# Mutating a nanobody against 2-hydroxychromene-2-carboxylate isomerase

The surface this nanobody covers is mostly helical, with a tyrosine, a histidine and a leucine set among several acidic side chains. It belongs to the target, 2-hydroxychromene-2-carboxylate isomerase from Alphaproteobacteria. All structures and outcomes here are computed predictions, untested by experiment.

Target sequence: MRKTIDYFFSPASGFTYLGHQALMSLAAEAGAMVRFHPMDIRKVYAEMGTTHPLEQCEARQSYRIEDQRRWARLRGLRMPPNPAHHPVDVRLPCRVILATGRLGLDQDAVTLACLRGVWAEGRNISDPGDLGEALRQIDLPAYDILHEAESEDVRDEADAVTQSAIEAEIFGSPTYVVDGERFWGQDRIEFMREKLLKAAA

Starting nanobody: EVQLVESGGGLVQPGGSLTLSCAASGFSVSTASPAWYRQAPGKKRELVAGILPSGSILYMDSVKGRFTISRDNAKNSVYLQMNSLRAEDTAVYYCATFMRRGRTLNAVWGQGTLVTVSS

Predicted complex (target, then binder):
């Protein structure tokens, strides 16, 4: 029986960036489907009572930077310090990812473009022009996607996705859910691999 | 009948300027999502500039600061001001407007106007 990975994430999350390709590789290896749930992480933090990472003490913030650096080295990803546009309002990129799916286009590629844009390319993904250029560079119809992202249907879907994350007791990014079991953090992918590969056998 | 007619193309030297015009009939540009596309020989048609339903304006990176899209509701027209032209801007330029119907984004296209940038 084919499994589904429900992928709850902020398009601007550093740990989501670090884990994205590892997640997509695991899904391919296991024959699992990935459902994309881009969520308004600030609303999730507020509703779930989670302290925003940038409001934590200085020791925790500096540790997060250390941890991101070692994960970037391990995964071979470019992740320079002090991204030019972070934190940002993620509502536009969330809608863009959903619009991509509604148009039958590649949500994996668009999600990676958002994450890489923030963490490796110095982009402002809350700016339609900058995000549009990121989409054009991966040969996607940027105007079509951004136009769809402004529709009432996509705005309603984005709100529903964020609400569903809250109802599923999601409290951070990234969170992967398989058969109702939550795996919070890209450093939990190995536990999910064990679950998925035993099910695929 | 909904129609878009481009004009203003021609031959220009590098560093020169042109203004492309797009006259609309059968609908109002004030409620539309107009865009300019271009297609160079042997290449795909690509967005140059567009006005989103919100009024936000998109430009491709290579034309930012050089090109300006605008709309004149009184003349029911859309314009593309092109400054500091380069050889790589040589293309057929198309005016388009877009309308959402369900899941389908429907477009009306003009016939195109040729811009050649050559010394």
């Amino acid at each position: 029986m084919r499994k589904t990975i429900d992928y709850f994430f902020s398009p601007a999350s550093g740990f989501t960036y670090l884990g994205h390709q590892a997640l997509m590789s695991l899904a391919a290896e296991a024959g699992a489907m990935v459902r994309f749930h881009p969520m308004d992480i600030r609303k999730v933090y507020a509703e779930m009572g989670t302290t925003h990472p940038l409001e934590q003490c200085e020791a925790r913030q500096s540790y997060r930077i250390e941890d991101q650096r070692r994960w970037a080295r391990l995964r071979g990803l470019r992740m320079p310090p002090n991204p030019a546009h972070h934190p940002v309002d993620v509502r536009l990129p969330c809608r863009v990812i959903l619009a991509t799916g509604r148009l039958g286009l590649d949500q994996d590629a668009v999600t990676l473009a958002c994450l890489r844009g923030v963490w490796a390319e110095g982009r402002n993904i809350s700016d339609p022009g900058d995000l549009g250029e990121a989409l054009r560079q991966i040969d996607l119809p940027a105007y079509d996607i951004l136009h769809e992202a402004e529709s009432e249907d996509v705005r309603d879907e984005a709100d529903a996705v964020t609400q569903s994350a809250i109802e599923a007791e999601i409290f951070g990014s990234p969170t992967y859910v398989v058969d109702g079991e939550r795996f919070w953090g890209q450093d939990r992918i190995e536990f999910m691999r064990e679950k998925l590969l035993k099910a695929a056998a | 009948e909904v129609q878009l007619v481009e004009s203003g193309g021609g031959l220009v030297q590098p560093g020169g300027s042109l203004t492309l015009s797009c006259a609309a009939s059968g609908f109002s540009v004030s409620t539309a999502s107009p865009a300019w596309y271009r297609q160079a020989p042997g290449k795909k048609r690509e967005l140059v500039a567009g006005i989103l339903p919100s009024g936000s304006i998109l430009y491709m990176d290579s034309v930012k600061g050089r090109f300006t899209i605008s709309r004149d509701n009184a003349k029911n027209s859309v314009y593309l001001q092109m400054n500091s032209l380069r050889a790589e801007d040589t293309a057929v330029y198309y005016c388009a407007t877009f309308m959402r119907r369900g899941r389908t984004l429907n477009a009306v296209w003009g016939q195109g106007t040729l811009v050649t940038v050559s010394s």

Each round mutates the parent, meaning the best binder so far. Numbering is sequential along each chain: residues above 119 are the target's, and the rest are the binder's unless stated otherwise.

## Round 1: S33W, I51R, R100N

Problem: Is the S33W, I51R, R100N variant predicted to be worse at binding the target than the parent?

Solution: Yes, far worse. In the parent, S33 in CDR1 hydrogen-bonds to target H147, both S33 and I51 in CDR2 make backbone hydrogen bonds with Y143, and R100 in CDR3 forms a salt bridge with E148. The variant cannot be placed reliably. Tryptophan and arginine may crowd Y143, and asparagine lacks the charge to pair with E148, but these effects cannot be separated.

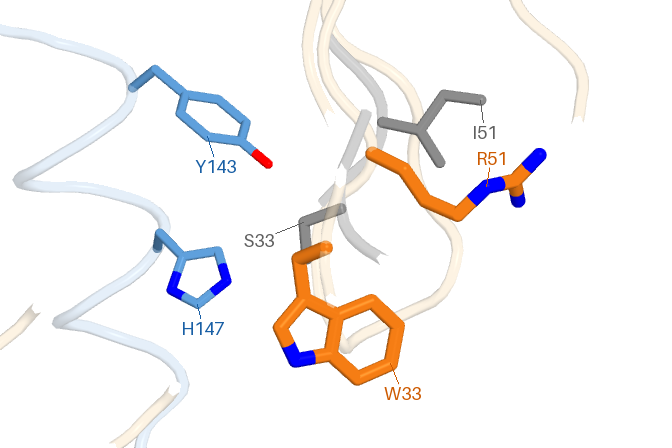
S33W and I51R near target Y143 and H147, with old side chains gray, new ones orange and target residues blue. Dashes in these pictures mark polar contacts in a single prediction; the description keeps to bonds found in a majority of the models.

## Round 2: S28T, F98Y, R103K

Problem: True or false: the S28T, F98Y, R103K variant is predicted to bind less tightly than the parent.

Solution: False; it is predicted to bind more tightly and becomes the parent. Position 98 in CDR3 rests against target Y143 with either ring, while position 28 in CDR1 makes no lasting contact. R103K, also in CDR3, trades an arginine near the target's like-charged R102 for a lysine that grazes D153. Framework M60 gains contact with R136. This round alone cannot apportion the credit.

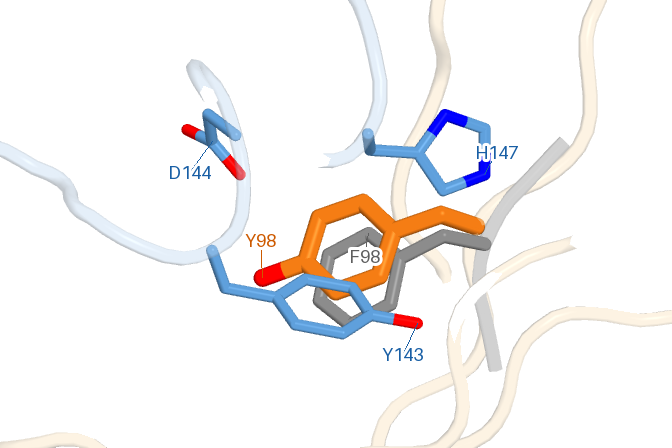
F98Y beside target Y143, D144 and H147.

## Round 3: K103R

Problem: Will K103R let the modelled binder engage the target more strongly?

Solution: No, about as strongly in the prediction, so K103 stays. Arginine gives up the glancing contact with D153 and again lies near the target's R102. That repulsion appears to cost little, suggesting that the previous gain comes from S28T or F98Y, of which only F98Y is in steady contact.

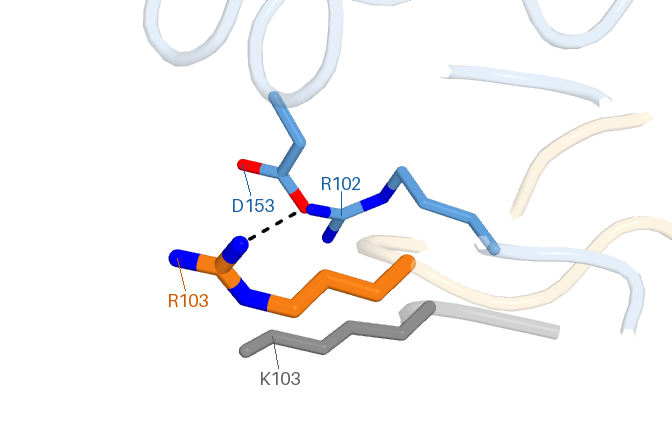
K103R near target R102 and D153.

## Round 4: Y98Q

Problem: How does Y98Q alter the way the binder is predicted to recognise the target?

Solution: Predicted recognition worsens, and Y98 is kept. Glutamine hydrogen-bonds to D144 and touches H147, but the ring's contact with Y143 disappears, as does that of M60 with R136. A flexible polar side chain seems a poor exchange for a ring against the target's tyrosine, even with a hydrogen bond added.

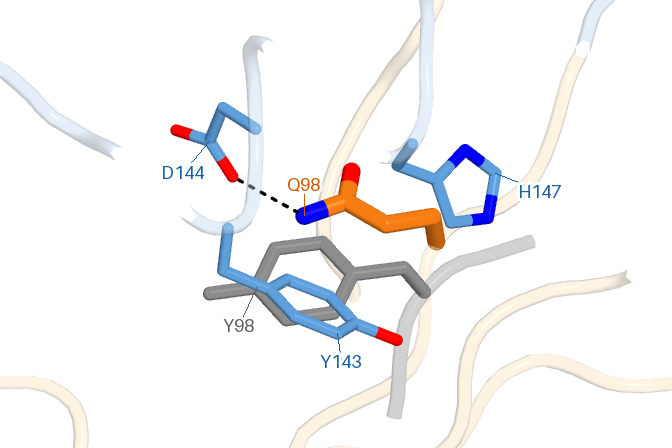
Y98Q with target Y143, D144 and H147.

## Round 5: L52V, L58F, Y98R

Problem: Claim: the L52V, L58F, Y98R variant and the parent are predicted to bind about equally. True or false?

Solution: False; predicted binding is far worse. The parent's CDR2 leucines both cover Y143 and L146, with L52 also reaching H147 and E150, and L58 reaching P128. No dependable arrangement emerges for the variant. Valine may be too short and arginine a poor substitute for the ring against Y143, while phenylalanine's own effect is hidden.

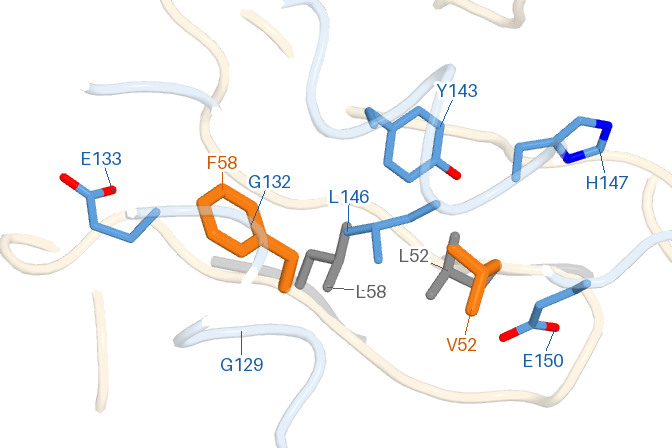
L52V and L58F near target Y143, L146, H147 and E150.

## Round 6: S33Y, A35Q, L52G

Problem: Classify the S33Y, A35Q, L52G variant's predicted effect as affinity-enhancing, affinity-reducing or neutral.

Solution: Strongly affinity-reducing, as computed. In the parent, the small CDR1 residues S33 and A35 join L52 around Y143. The variant's position is uncertain, but enlarging the first two plausibly fills the space that tyrosine needs, while glycine removes a broad hydrophobic contact.

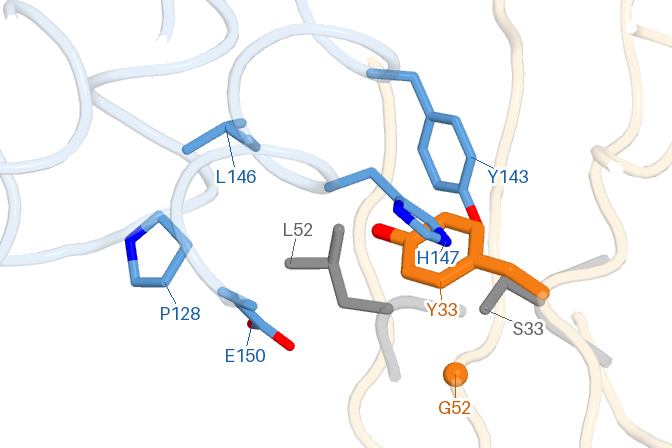
L52G and S33Y, laid onto the parent's pose, near target Y143, L146, H147 and E150.

## Round 7: S33L, P34W, R100Y

Problem: Is the S33L, P34W, R100Y variant expected to be worse at binding than the parent?

Solution: Yes, much worse, with no trustworthy model of the complex. Leucine lacks the hydroxyl that S33 offers H147, tryptophan adds bulk where P34 only brushes Y143, and tyrosine cannot form the salt bridge with E148. Each variant with a larger residue 33 has fared badly, though always alongside other mutations.

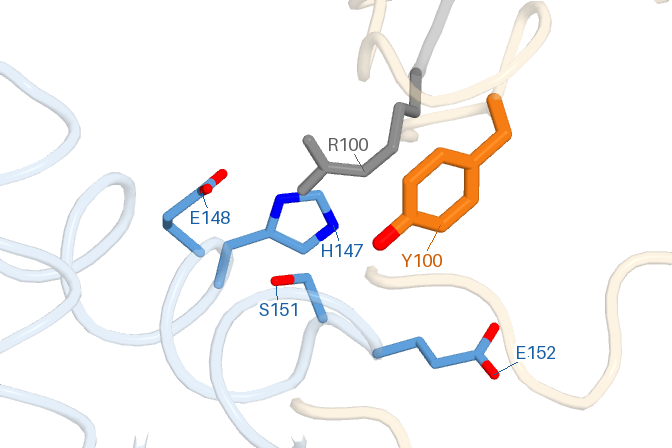
R100Y near target H147, E148, S151 and E152.

## Round 8: P53N, S54D, Y98R

Problem: True or false: the P53N, S54D, Y98R variant is predicted to bind less tightly than the parent.

Solution: True, by a wide predicted margin. In the parent's CDR2, P53 leans on H147 and S54 hydrogen-bonds to E150. The variant finds no convincing placement. Aspartate would put a negative charge beside that glutamate, and Y98R again removes a ring from Y143; either could contribute, as could losing proline's rigidity.

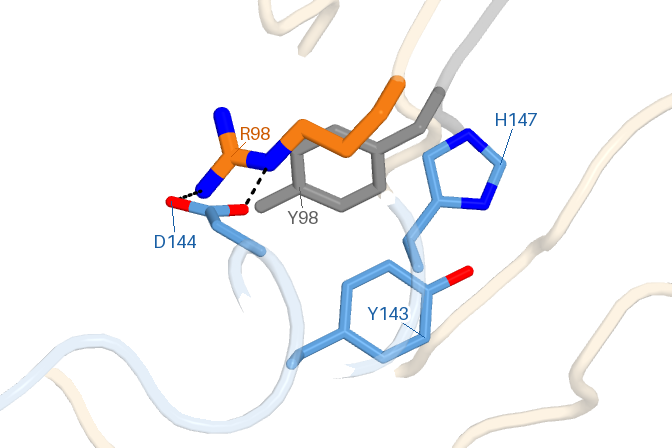
Y98R beside target Y143, D144 and H147.

## Round 9: P34I

Problem: Will P34I let the modelled binder engage the target more strongly?

Solution: Yes, far more strongly in the prediction, and I34 is carried forward. Proline only skims Y143, whereas isoleucine makes a backbone hydrogen bond with it. Proline has no backbone NH to donate, so restoring that group is a plausible cause, as is freeing the backbone's shape.

The surroundings shift too. M60 gains G132 and E133, while S33 loses its backbone bond with Y143, L58 leaves L146, and framework D61 approaches the like-charged D130.

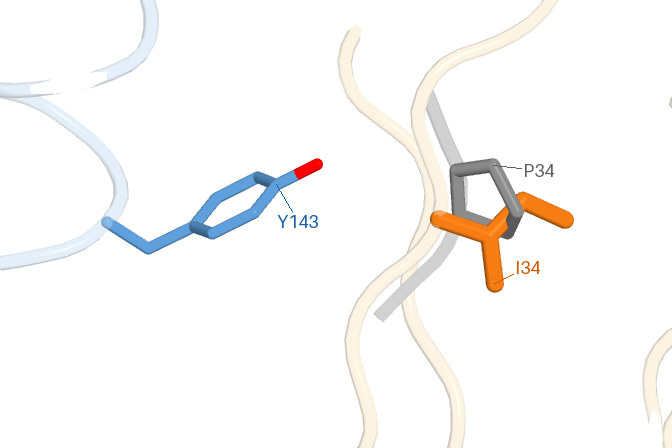
P34I beside target Y143.

## Round 10: I34L, Y98H, N106T

Problem: How do I34L, Y98H and N106T alter predicted recognition of the target?

Solution: Predicted recognition is essentially unchanged, so the parent stays. Leucine preserves the backbone bond with Y143. Histidine keeps a ring against Y143, adding contact with H147 and a hydrogen bond to D144, while position 106 in CDR3 has no steady partner either way. The contacts do not explain why these additions bring no net gain.

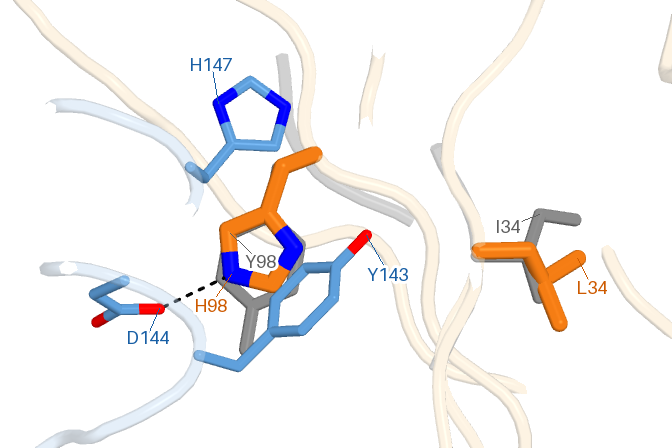
Y98H and I34L with target Y143, D144 and H147.

## Round 11: T31R, I34L, P53R

Problem: Claim: the T31R, I34L, P53R variant and the parent are predicted to bind about equally. True or false?

Solution: False; the variant is predicted to bind far worse. Position 31 in CDR1 still makes no lasting contact, and L34 retains the bond with Y143. R53 exchanges proline's contact with H147 for a backbone hydrogen bond with E150. Although S33 and L52 gain packing against H147 and S56 meets P128, I51 loses its bond with Y143 and M60 leaves G132 and E133. Since the previous variant tolerates leucine, the arginines are the likelier cause, perhaps through a reshaped CDR2.

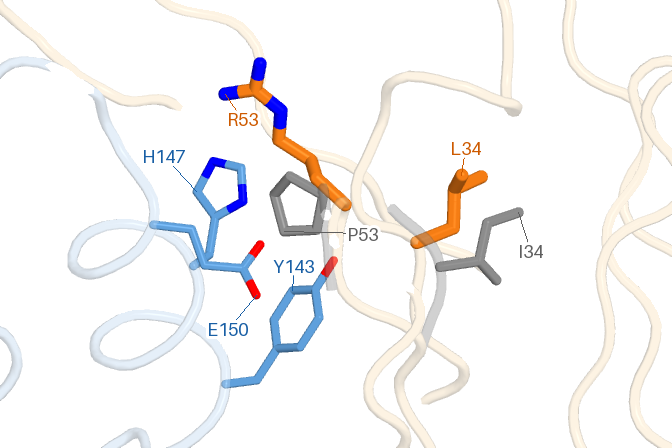
P53R and I34L near target Y143, H147 and E150.

## Round 12: I34V

Problem: Classify the predicted effect of I34V as affinity-enhancing, affinity-reducing or neutral.

Solution: Neutral as computed, leaving I34 in the parent. Valine keeps the backbone bond with Y143, and Y98 picks up contact with D144. This suggests that replacing proline matters more than the exact aliphatic side chain.

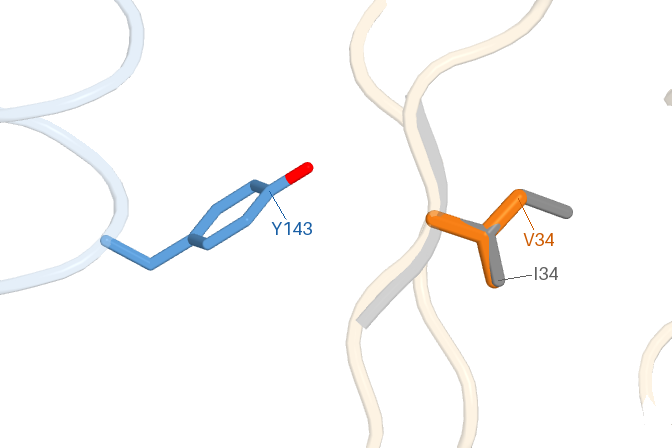
I34V next to target Y143.

## Round 13: S56A, Y98H, A107K

Problem: Is the S56A, Y98H, A107K variant predicted to be worse at binding than the parent?

Solution: Yes, it is worse. Position 56 in CDR2 goes from grazing E150 to touching P128. H98 keeps the contact with Y143 and adds hydrogen bonds to D144 and H147, while K107 in CDR3 forms a salt bridge with D144 where alanine has no steady partner. However, M60 loses G132 and E133, and D61 moves away from D130. The new contacts may come at the expense of the framework's fit.

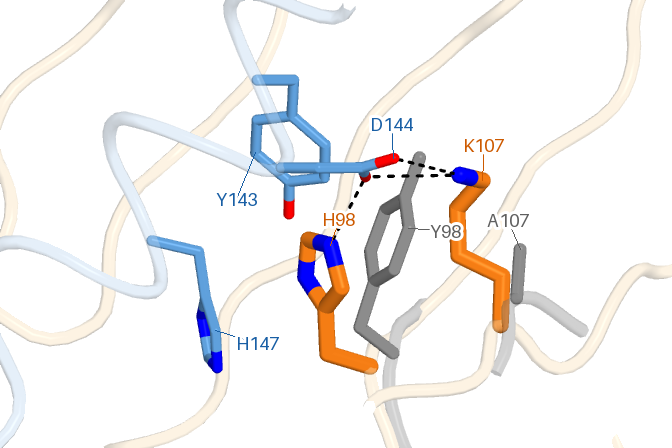
Y98H and A107K near target Y143, D144 and H147.

## Round 14: P53L, S54H, S56Y

Problem: True or false: the P53L, S54H, S56Y variant is expected to bind less tightly than the parent.

Solution: True; expected binding is much weaker. In the parent, P53 touches H147, S54 hydrogen-bonds to E150, and S56 lies at that glutamate's edge. The variant has no reliable bound structure, but three larger side chains probably overfill this compact turn and disrupt its bonds with E150.

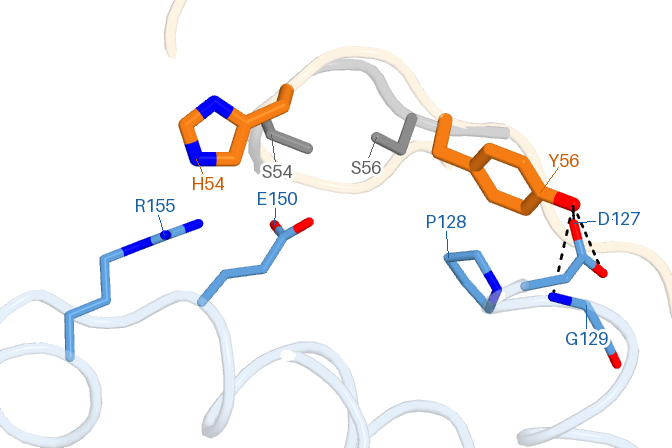
S56Y and S54H near target D127, P128, E150 and R155.

## Round 15: I34V, L58F, Y98H

Problem: Will I34V, L58F and Y98H let the modelled binder engage the target more strongly?

Solution: Yes, more strongly as modelled, and all three enter the parent. Where L58 reaches only P128, phenylalanine spans P128, Y143 and L146. H98 keeps Y143, adds H147 and hydrogen-bonds to D144. Positions 34 and 51 lose their backbone bonds with Y143, but S33 regains its own, and P53 slips off H147.

Because I34V alone is neutral and earlier Y98H variants bring no gain, the wider hydrophobic cover of F58 is a likely contributor, though no variant isolates it.

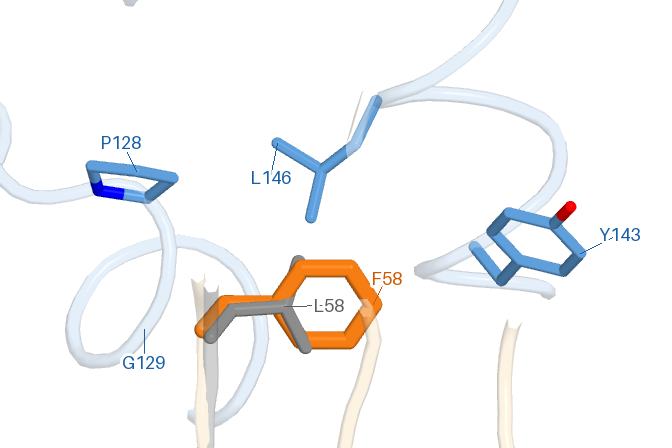
L58F with target P128, G129, Y143 and L146.

## Round 16: S56D, F58E, H98Y

Problem: How do S56D, F58E and H98Y alter predicted recognition of the target?

Solution: Predicted recognition worsens sharply, and the parent stays. The variant cannot be positioned with confidence. Glutamate would bring charge to the hydrophobic patch under F58, and aspartate could repel E150, which S56 lightly touches. H98Y removes the histidine bonded to D144, but tyrosine serves well in earlier parents, making the acids the stronger suspects.

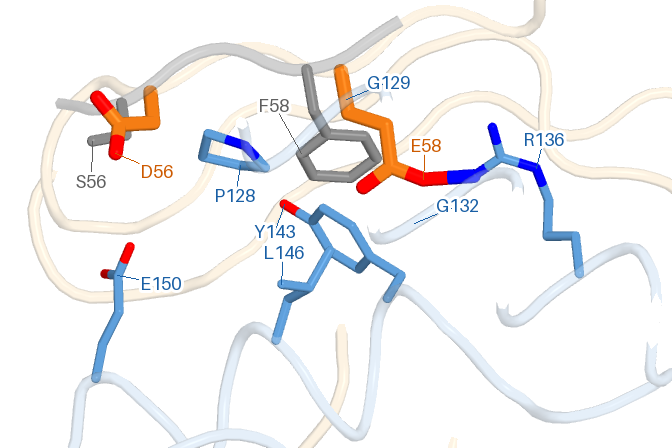
F58E and S56D near target P128, Y143, L146 and E150.

## The resulting design and the target's preferences

The best design comes from round 15 and is predicted to bind far better than the start. It differs by S28T, P34V, L58F, F98H and R103K.

Final nanobody: EVQLVESGGGLVQPGGSLTLSCAASGFTVSTASVAWYRQAPGKKRELVAGILPSGSIFYMDSVKGRFTISRDNAKNSVYLQMNSLRAEDTAVYYCATHMRRGKTLNAVWGQGTLVTVSS

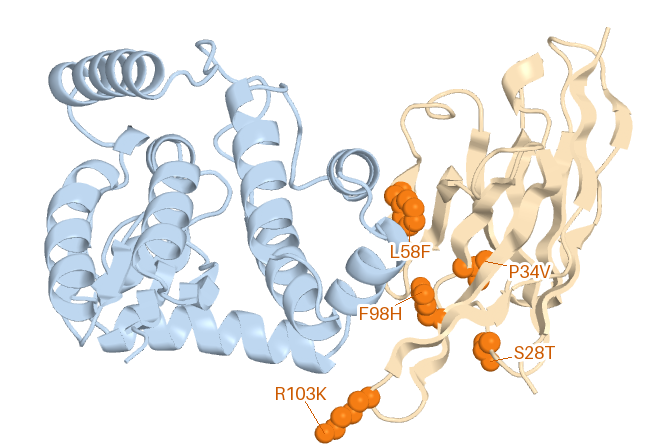
The whole final complex, with the target pale blue, the binder pale orange and side chains that differ from the start as orange spheres.

The predictions favor a binder that encloses target Y143. Small residues at binder positions 33 and 35 appear to leave it room, while Y37, L47, L52 and F58 supply hydrophobic walls. Position 98 does best with a ring, histidine or tyrosine, and position 34 with an aliphatic residue in place of proline, the clearest gain from a single mutation. Around this core, S33 hydrogen-bonds to H147, S54 to E150 and H98 to D144, while R100 pairs with E148 and M60 lies against G132, E133 and R136.

The predictions disfavor proline at 34 and glutamine at 98. Less certainly, because the mutations come in groups, they also disfavor bulk at 33 and 35, a shortened residue 52, large replacements in the CDR2 turn, arginine at 98, and acids at 54, 56 or 58. On this surface, an added hydrogen bond or salt bridge seems worth little if existing packing is lost along the way.